Client: What is the target, and where does the antibody sit?

Consultant: It is a glutaredoxin, a small redox protein, from Ornithinimicrobiaceae. The antibody Fv covers its exposed strands and a neighbouring acidic stretch. Every structure and binding effect here comes from computation rather than measurement.

Client: The target sequence is: MPRATLLTTTACHLCEDAHQELSRRAGCGELSLEVVAVESDEGRALVATHRPAMFPLVLLDGRPLGHGRLSRRRLDAALRSGKVR

The starting Fv is: VH: EVQLQESGPSLVKPSQTLSLTCSVTGDSITYYSWSWIRKFPGNKLEYMGYIFVNGKTYYHPSLKSRISITRDTSKNQYYLQLNSVTTEDTATYYCARGTTNYWGQGTSVTVSS VL: DIVLTQSPATLSVTPGDSVSLSCRASQSVSYLLHWYQQKSHESPRLLIKYANQLESGIPSRFSGSGSGTDFTLSINSVETEDFGMYFCQQDISSTRTFGGGTKLEIK

Structure prediction before any mutation:
């Protein structure tokens, strides 16, 4: 089962949208979701590592899937690749 | 379903090293934050430290000189090592996944001569 | 260290009462404040995450509010199963800390 990390902040509509979609998939057993706040020490370290241009940042199995608006197509493609393995 | 289980000695002598194991089933320990937390007599909780999702470890400063948290991904286990224990380390020790409501049942450790 | 001060230390109530538990942080923790319940002989249970988000499976009589340094856990119409310890916990700092706890007990 793939592992998603959502790097999120408050007052961020795209972050709320990504959280809802990723939570829905986690509830269906398609992935596991860990949420990390930008404001935390850990979130600041992730920003330093991945340098996202905008939020949210989504990591899938530790690798960037994308930042900003969550692409359902890109997510589906990544989940299919992980399942083949 | 994620399940966590602590194991290790229930009695340790002062000055020895306390070593605990958390066995995890239902998920890989390489993709989440994993924590050790203890409850002292008197119902006080201490967040001892954790392995963050990227593998970096963080420790409470009061324990930094004597605590180590490590993991073995092939066994899906992570470990607490606490050196030079004293009676003040007598507590119930919990392992937990840091961002969700998954906790072990806890293991009671007494440090006594 | 960020110190979390919980008050009152003990709260005695009759089932059906509504109560509020306070957690005050020594410095801002933004919204990164979580509430746990621990009953006798059980592991802690997450109730509220990120100040006001009710965890799945937790009864709606529990709610959280606040930000920055002042936070409140509210229980509307306390039930007999709610008696036990309540802890707040912050994770804005990598030195994560718990409050000293509030014991909710039957009057």
């Amino acid at each position: 089962m793939p592992r998603a990390t959502l790097l999120t902040t408050t007052a961020c509509h795209l972050c709320e949208d990504a959280h809802q979609e990723l939570s829905r998939r986690a509830g269906c057993g398609e992935l596991s979701l860990e949420v990390v706040a930008v404001e935390s020490d850990e979130g600041r370290a992730l920003v330093a590592t991945h340098r996202p241009a905008m939020f949210p940042l989504v990591l899938l199995d530790g690798r960037p899937l994308g930042h900003g608006r969550l692409s359902r197509r890109r997510l589906d493609a990544a989940l299919r690749s992980g399942k083949v393995r | 379903e994620v399940q966590l289980q602590e194991s290790g000695p229930s009695l340790v002598k002062p000055s020895q090293t306390l070593s605990l194991t958390c066995s995890v089933t239902g998920d890989s320990i390489t993709y989440y934050s994993w924590s050790w937390i203890r409850k002292f007599p008197g119902n006080k909780l201490e967040y001892m430290g954790y392995i963050f999702v990227n593998g970096k470890t963080y420790y409470h400063p009061s324990l930094k000189s004597r605590i180590s948290i490590t993991r073995d991904t092939s066994k899906n286990q992570y470990y607490l090592q606490l050196n030079s224990v004293t009676t003040e380390d007598t507590a119930t020790y919990y392992c937990a996944r840091g961002t969700t409501n998954y906790w072990g049942q806890g293991t009671s450790v007494t440090v006594s001569s | 260290d960020i110190v979390l001060t919980q008050s009152p230390a003990t709260l005695s109530v009759t089932p059906g009462d509504s109560v509020s538990l306070s957690c005050r942080a020594s410095q801002s923790v933004s919204y990164l404040l979580h509430w746990y319940q621990q009953k006798s002989h059980e592991s802690p249970r997450l109730l509220i995450k990120y100040a006001n988000q009710l965890e799945s499976g937790i009864p709606s009589r529990f709610s959280g509010s606040g930000s920055g340094t002042d936070f409140t856990l509210s229980i509307n119409s306390v039930e007999t199963e709610d008696f036990g310890m309540y802890f707040c916990q912050q994770d804005i700092s990598s030195t994560r800390t718990f409050g000293g706890g509030t014991k909710l007990e039957i009057k």

Consultant: Numbering is sequential along each chain. H: and L: mark heavy and light chain residues; unprefixed residues are the target's. The best design so far serves as the template.

Client: Does H:Y32G/H:V53L improve binding?

Consultant: Yes, it is predicted to, and it becomes the template. In CDR-H1, H:Y32 rests on S32, whereas glycine only grazes R3 and E34. In CDR-H2, H:V53 scarcely reaches E34, while the longer leucine packs against T5 and L46. That nonpolar contact may help, but neither mutation is tested alone.

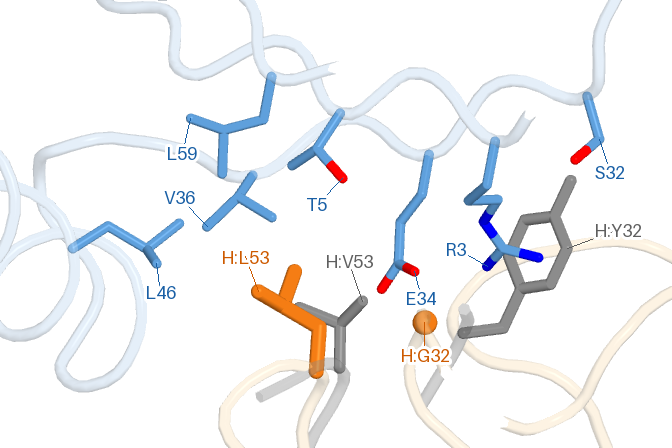
H:Y32G/H:V53L near T5, S32, E34 and L46, with old side chains gray, new ones orange and target residues blue. In every panel, a dashed line is a polar contact in that particular model; only those that persist from model to model count as bonds in the text.

Client: With L:R96L, would the antibody hold on more firmly?

Consultant: No, far less firmly, by prediction. This CDR-L3 arginine forms a salt bridge with E42, which leucine cannot do. The mutant has no reliable pose, suggesting the charge pair anchors the complex.

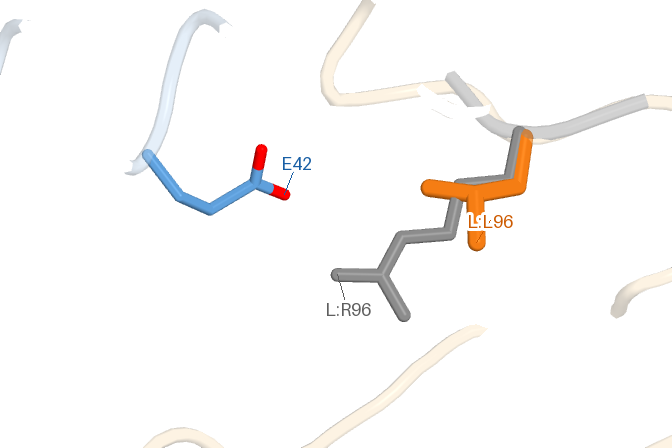
L:R96L laid onto the earlier pose, beside E42.

Client: Is L:Q53E a gain, a loss or neutral?

Consultant: A predicted gain, and we carry it forward. The CDR-L2 glutamine only brushes H19; glutamate hydrogen-bonds to H19 and S23, plausibly because a carboxylate is a stronger acceptor. The pose shifts: L:Y31 leaves T10 and E39 to bond with H19, and H:Y58 settles against D41 and E42.

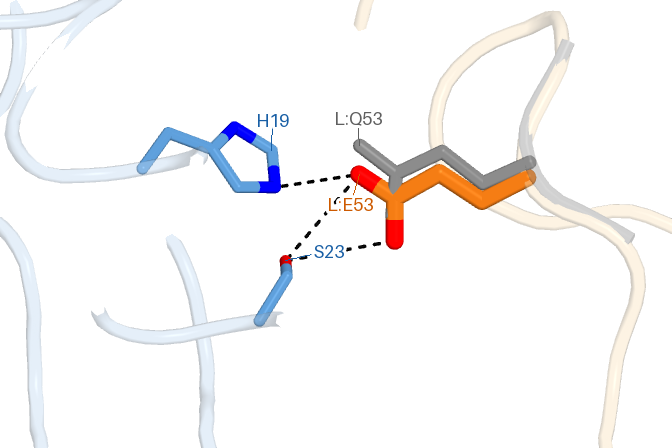
L:Q53E with H19 and S23, the old binder laid onto the new pose.

Client: Is H:Y58Q an upgrade over the template?

Consultant: No, it's a large predicted downgrade. The CDR-H2 ring lies against D41 and E42, while glutamine finds no lasting contact. The pose moves, breaking hydrogen bonds from H:S33 to E34 and from H:Y50 to E42.

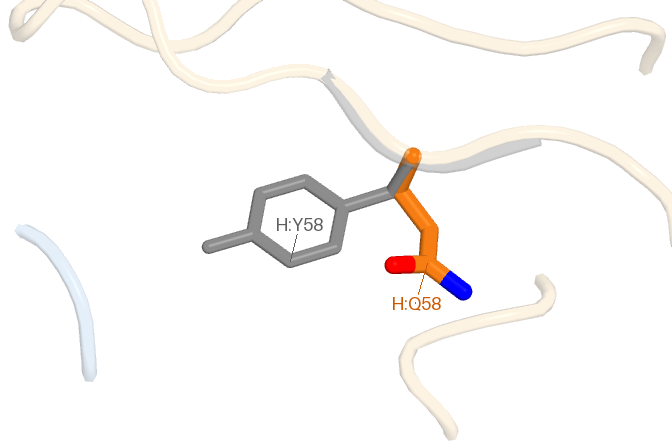
H:Y58Q, the old binder laid onto the new pose, with no target residue close enough to draw.

Client: Does H:Y58F enhance binding?

Consultant: No, predicted binding falls sharply. Phenylalanine keeps the packing on D41 and E42, but L:S94 trades its bonds to E42 and the D41 backbone for another to D41. The tyrosine hydroxyl may support this polar network, though the contacts don't fully explain the drop.

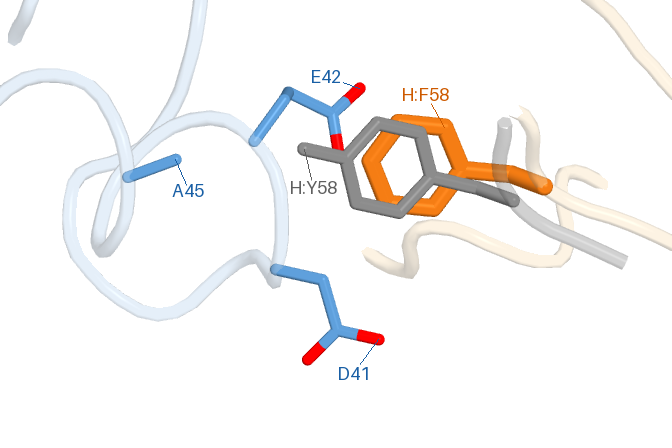
H:Y58F beside D41, E42 and A45.

Client: What's the verdict on L:Y31R/L:E53Q?

Consultant: Unfavorable: weaker predicted binding. In CDR-L1, arginine lies against T10, giving up tyrosine's packing and hydrogen bond with H19. Glutamine forfeits the bonds to H19 and S23, and the pose shifts. This mutant cannot apportion the blame.

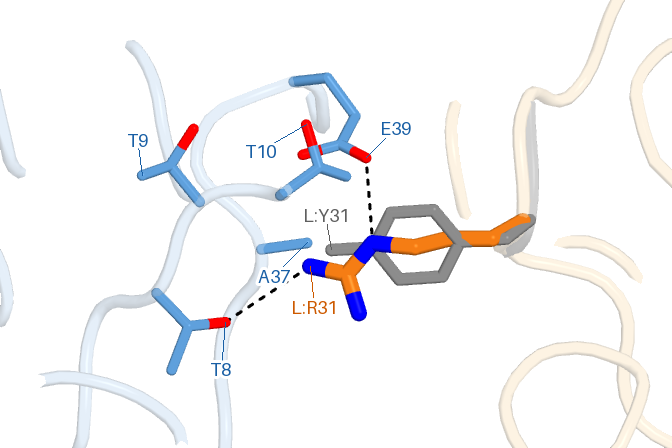
L:Y31R near T10, A37 and E39, the old binder laid onto the new pose.

Client: Does L:Y31R alone improve binding?

Consultant: No, the prediction is worse even with L:E53 kept. Arginine loses H19 and hardly reaches T10. H:Y58 also comes off D41 and E42, so the tyrosine may steady the wider arrangement.

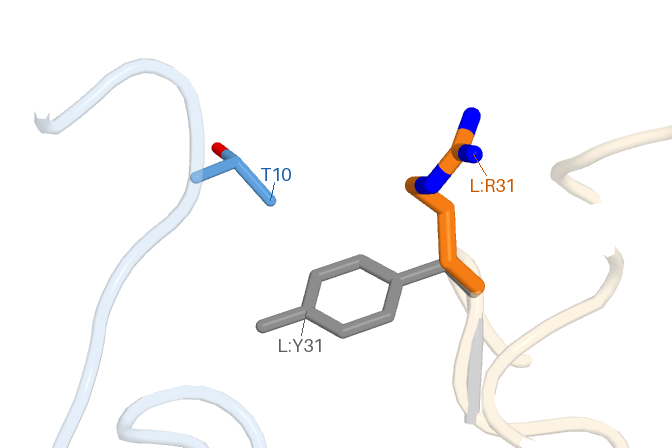
L:Y31R near T10, the old binder laid onto the new pose.

Client: Would L:Y31L give a firmer hold?

Consultant: No, a looser one is expected. Leucine makes no persistent contact. H19 seems to suit tyrosine's combination of ring and hydroxyl, which neither replacement offers.

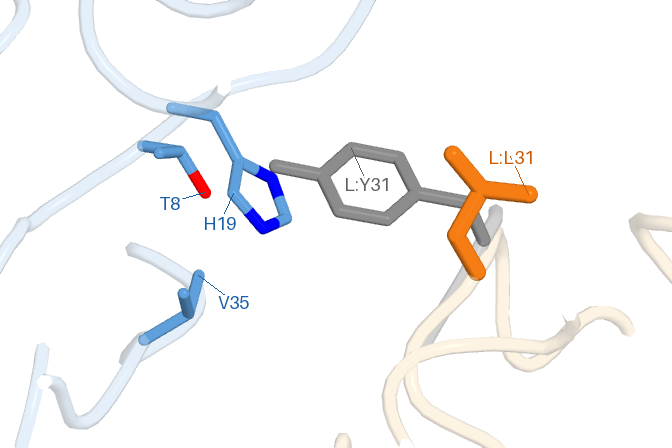
L:Y31L with T8, H19 and V35.

Client: How would you label H:F52L?

Consultant: A large predicted loss. This CDR-H2 phenylalanine packs against V36, E42 and L46. Leucine merely skims A45, and the antibody adopts a different pose. The patch probably needs a broad ring, beyond simple hydrophobicity.

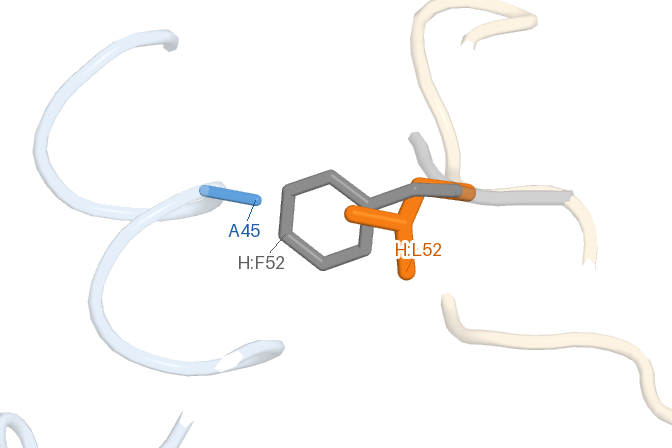
H:F52L near A45, the old binder laid onto the new pose.

Client: Is H:Y31H an upgrade?

Consultant: No, it's a steep downgrade in the model. The CDR-H1 tyrosine covers R3, D61 and G62. The smaller histidine keeps R3 and D61 and bonds to the D61 backbone, but misses G62. H:S33 loses its backbone bond to E34 and L:S94's bonds rearrange, so the cost may be partly indirect.

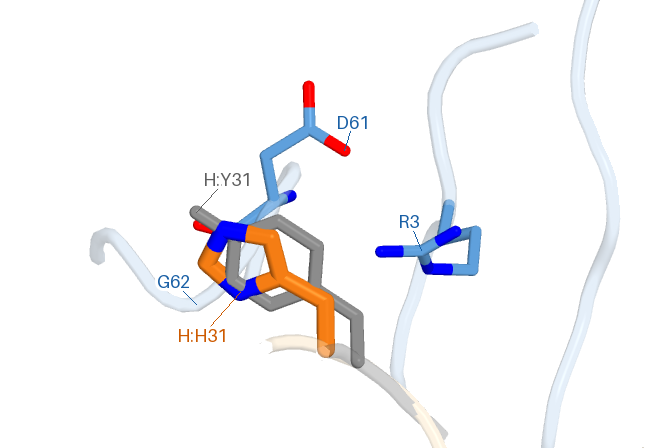
H:Y31H with R3, D61 and G62.

Client: Does H:S33H/L:I92K enhance binding?

Consultant: No, it is predicted to reduce it. In CDR-H1, histidine still bonds to E34 but lacks serine's backbone bond. In CDR-L3, isoleucine only grazes A37, E39 and S40; lysine gains a backbone bond with D41 but brings positive charge near R44. The pose shifts, and either mutation could be responsible.

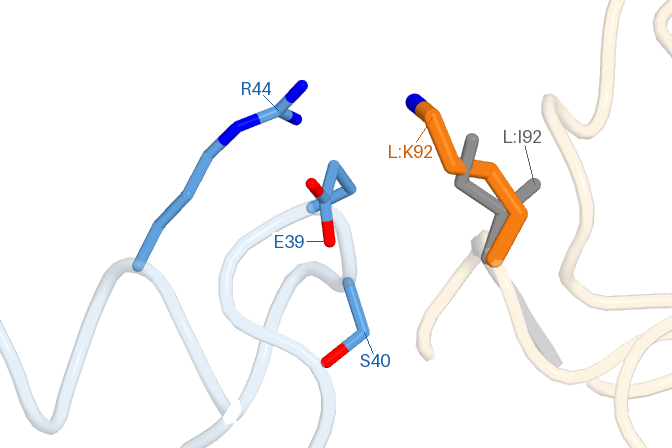
L:I92K near E39, S40 and R44, the old binder laid onto the new pose.

Client: And the verdict on L:L32F?

Consultant: Favorable: stronger predicted binding, making this the new template. The CDR-L1 leucine touches V35 and A37; phenylalanine adds V36, probably covering this nonpolar strand better. L:E53 also gains packing against H19, although a salt bridge from H:D27 to R3 disappears.

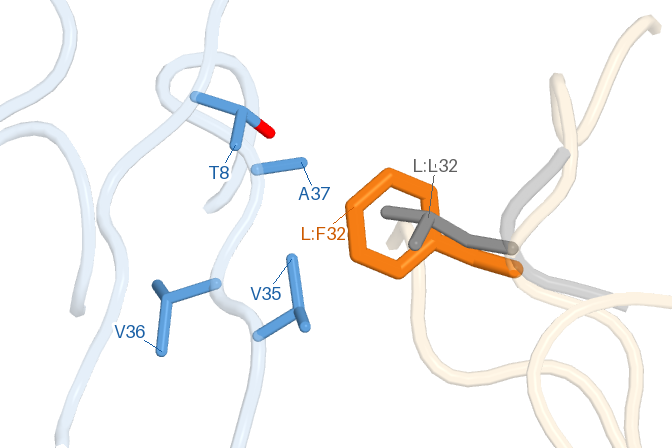
L:L32F with T8, V35, V36 and A37.

Client: Does H:Y58R improve binding?

Consultant: No, modelled binding is worse. Arginine forms a salt bridge with D41 but abandons tyrosine's packing on E42. As the pose moves, H:S33 loses E34 and H:Y50 loses its bond to E42. Matching the charge apparently doesn't compensate.

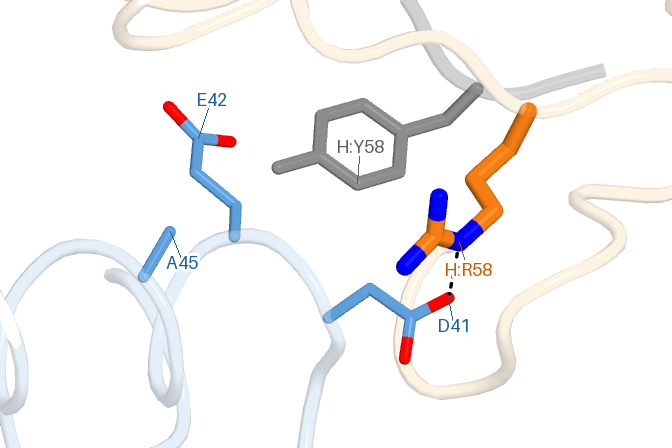
H:Y58R beside D41, E42 and A45.

Client: Would H:Y58N hold on more firmly?

Consultant: No, much less firmly, the model suggests. Asparagine hydrogen-bonds to D41 but loses the ring's packing, and the same H:S33 and H:Y50 bonds break. Taken together, the substitutions here suggest that both ring and hydroxyl matter.

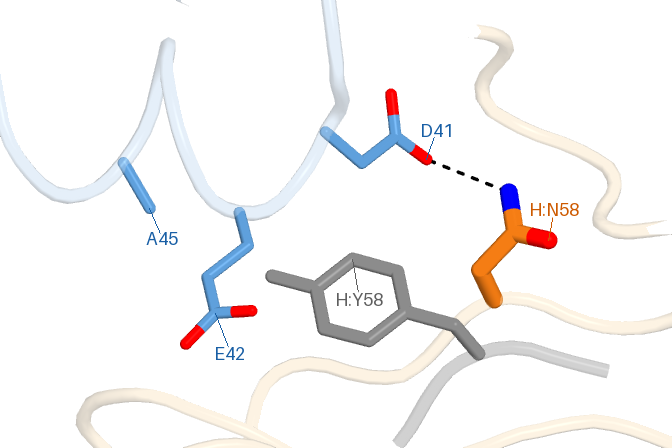
H:Y58N beside D41, E42 and A45.

Client: Gain, loss or neutral for H:Y31F?

Consultant: A heavy loss, as computed. Tyrosine in this template bonds to the D61 backbone. Phenylalanine keeps R3 but leaves D61 and G62 for A4, S32, L33 and E34, while the pose shifts and H:S33 loses E34. Since histidine makes the D61 bond and also fares badly, reach and polarity probably both count.

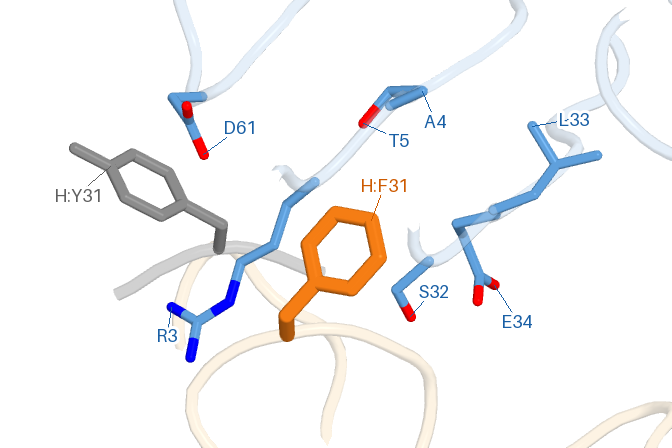
H:Y31F among R3, S32, L33, E34 and D61.

Client: Is L:E53N an upgrade?

Consultant: No, a major downgrade is predicted. Glutamate bonds to H19 and S23, whereas the shorter, neutral asparagine hardly touches either. The H:D27 salt bridge to R3 returns without rescuing the mutant.

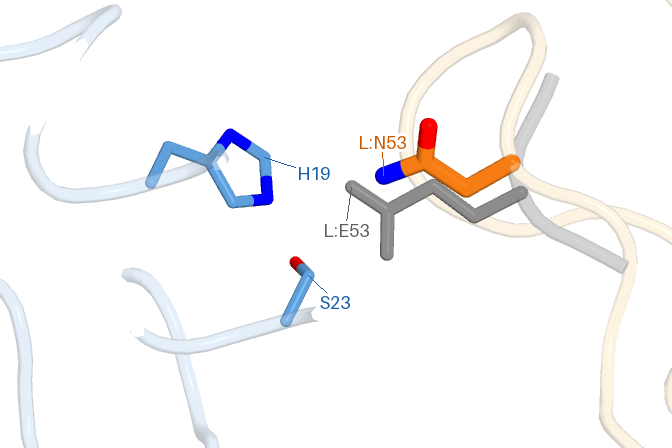
L:E53N facing H19 and S23.

Client: Does H:N101W/L:E53S enhance binding?

Consultant: No, expected binding is greatly reduced. In CDR-H3, asparagine has no stable contact and tryptophan only brushes L33. Serine loses glutamate's hold on H19 and S23. That fits the asparagine result at L:53, but tryptophan's share is unknown.

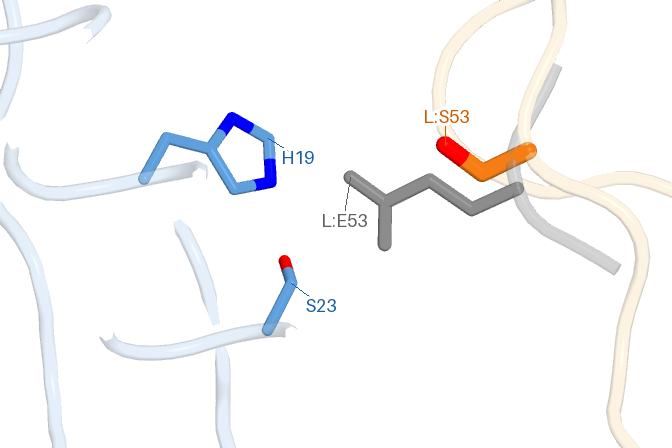
L:E53S facing H19 and S23.

Client: Which design comes out best?

Consultant: The one carrying H:Y32G/H:V53L/L:Q53E/L:L32F, with a confidently modelled interface and far better predicted binding than the start.

Its sequence is: VH: EVQLQESGPSLVKPSQTLSLTCSVTGDSITYGSWSWIRKFPGNKLEYMGYIFLNGKTYYHPSLKSRISITRDTSKNQYYLQLNSVTTEDTATYYCARGTTNYWGQGTSVTVSS VL: DIVLTQSPATLSVTPGDSVSLSCRASQSVSYFLHWYQQKSHESPRLLIKYANELESGIPSRFSGSGSGTDFTLSINSVETEDFGMYFCQQDISSTRTFGGGTKLEIK

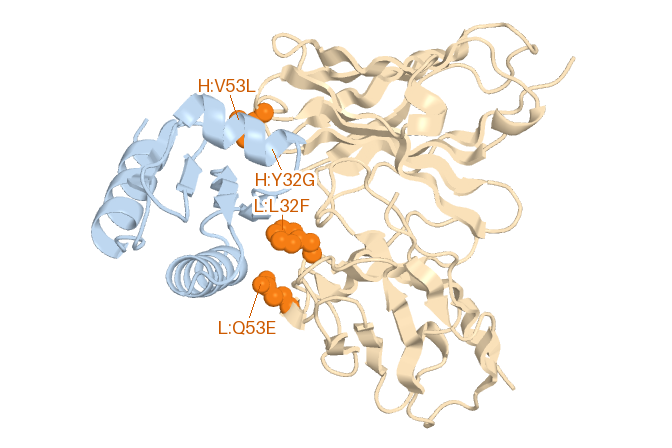
The final complex, target pale blue and binder pale orange, with side chains that differ from the start as orange spheres.

Client: So what does this target want from a binder?

Consultant: The predictions favor aromatic rings on its nonpolar patches: H:F52 against V36 and L46, and L:F32 along V35 to A37. H:L53 adds packing on T5 and L59, though its own contribution is unresolved.

At the polar edges they favor tyrosine specifically: H:Y31 at R3, D61 and G62, H:Y58 at D41 and E42, and L:Y31 at H19. They also favor glutamate at L:53 for H19 and S23, and arginine at L:96, which ends up paired with both E34 and E42. Hydrogen bonds from H:S33, H:Y50 and L:S94 complete the network around the acidic residues.

They argue against shrinking those rings, removing the tyrosine hydroxyls, neutralizing L:E53 or L:R96, or trading a well-seated ring for a new salt bridge.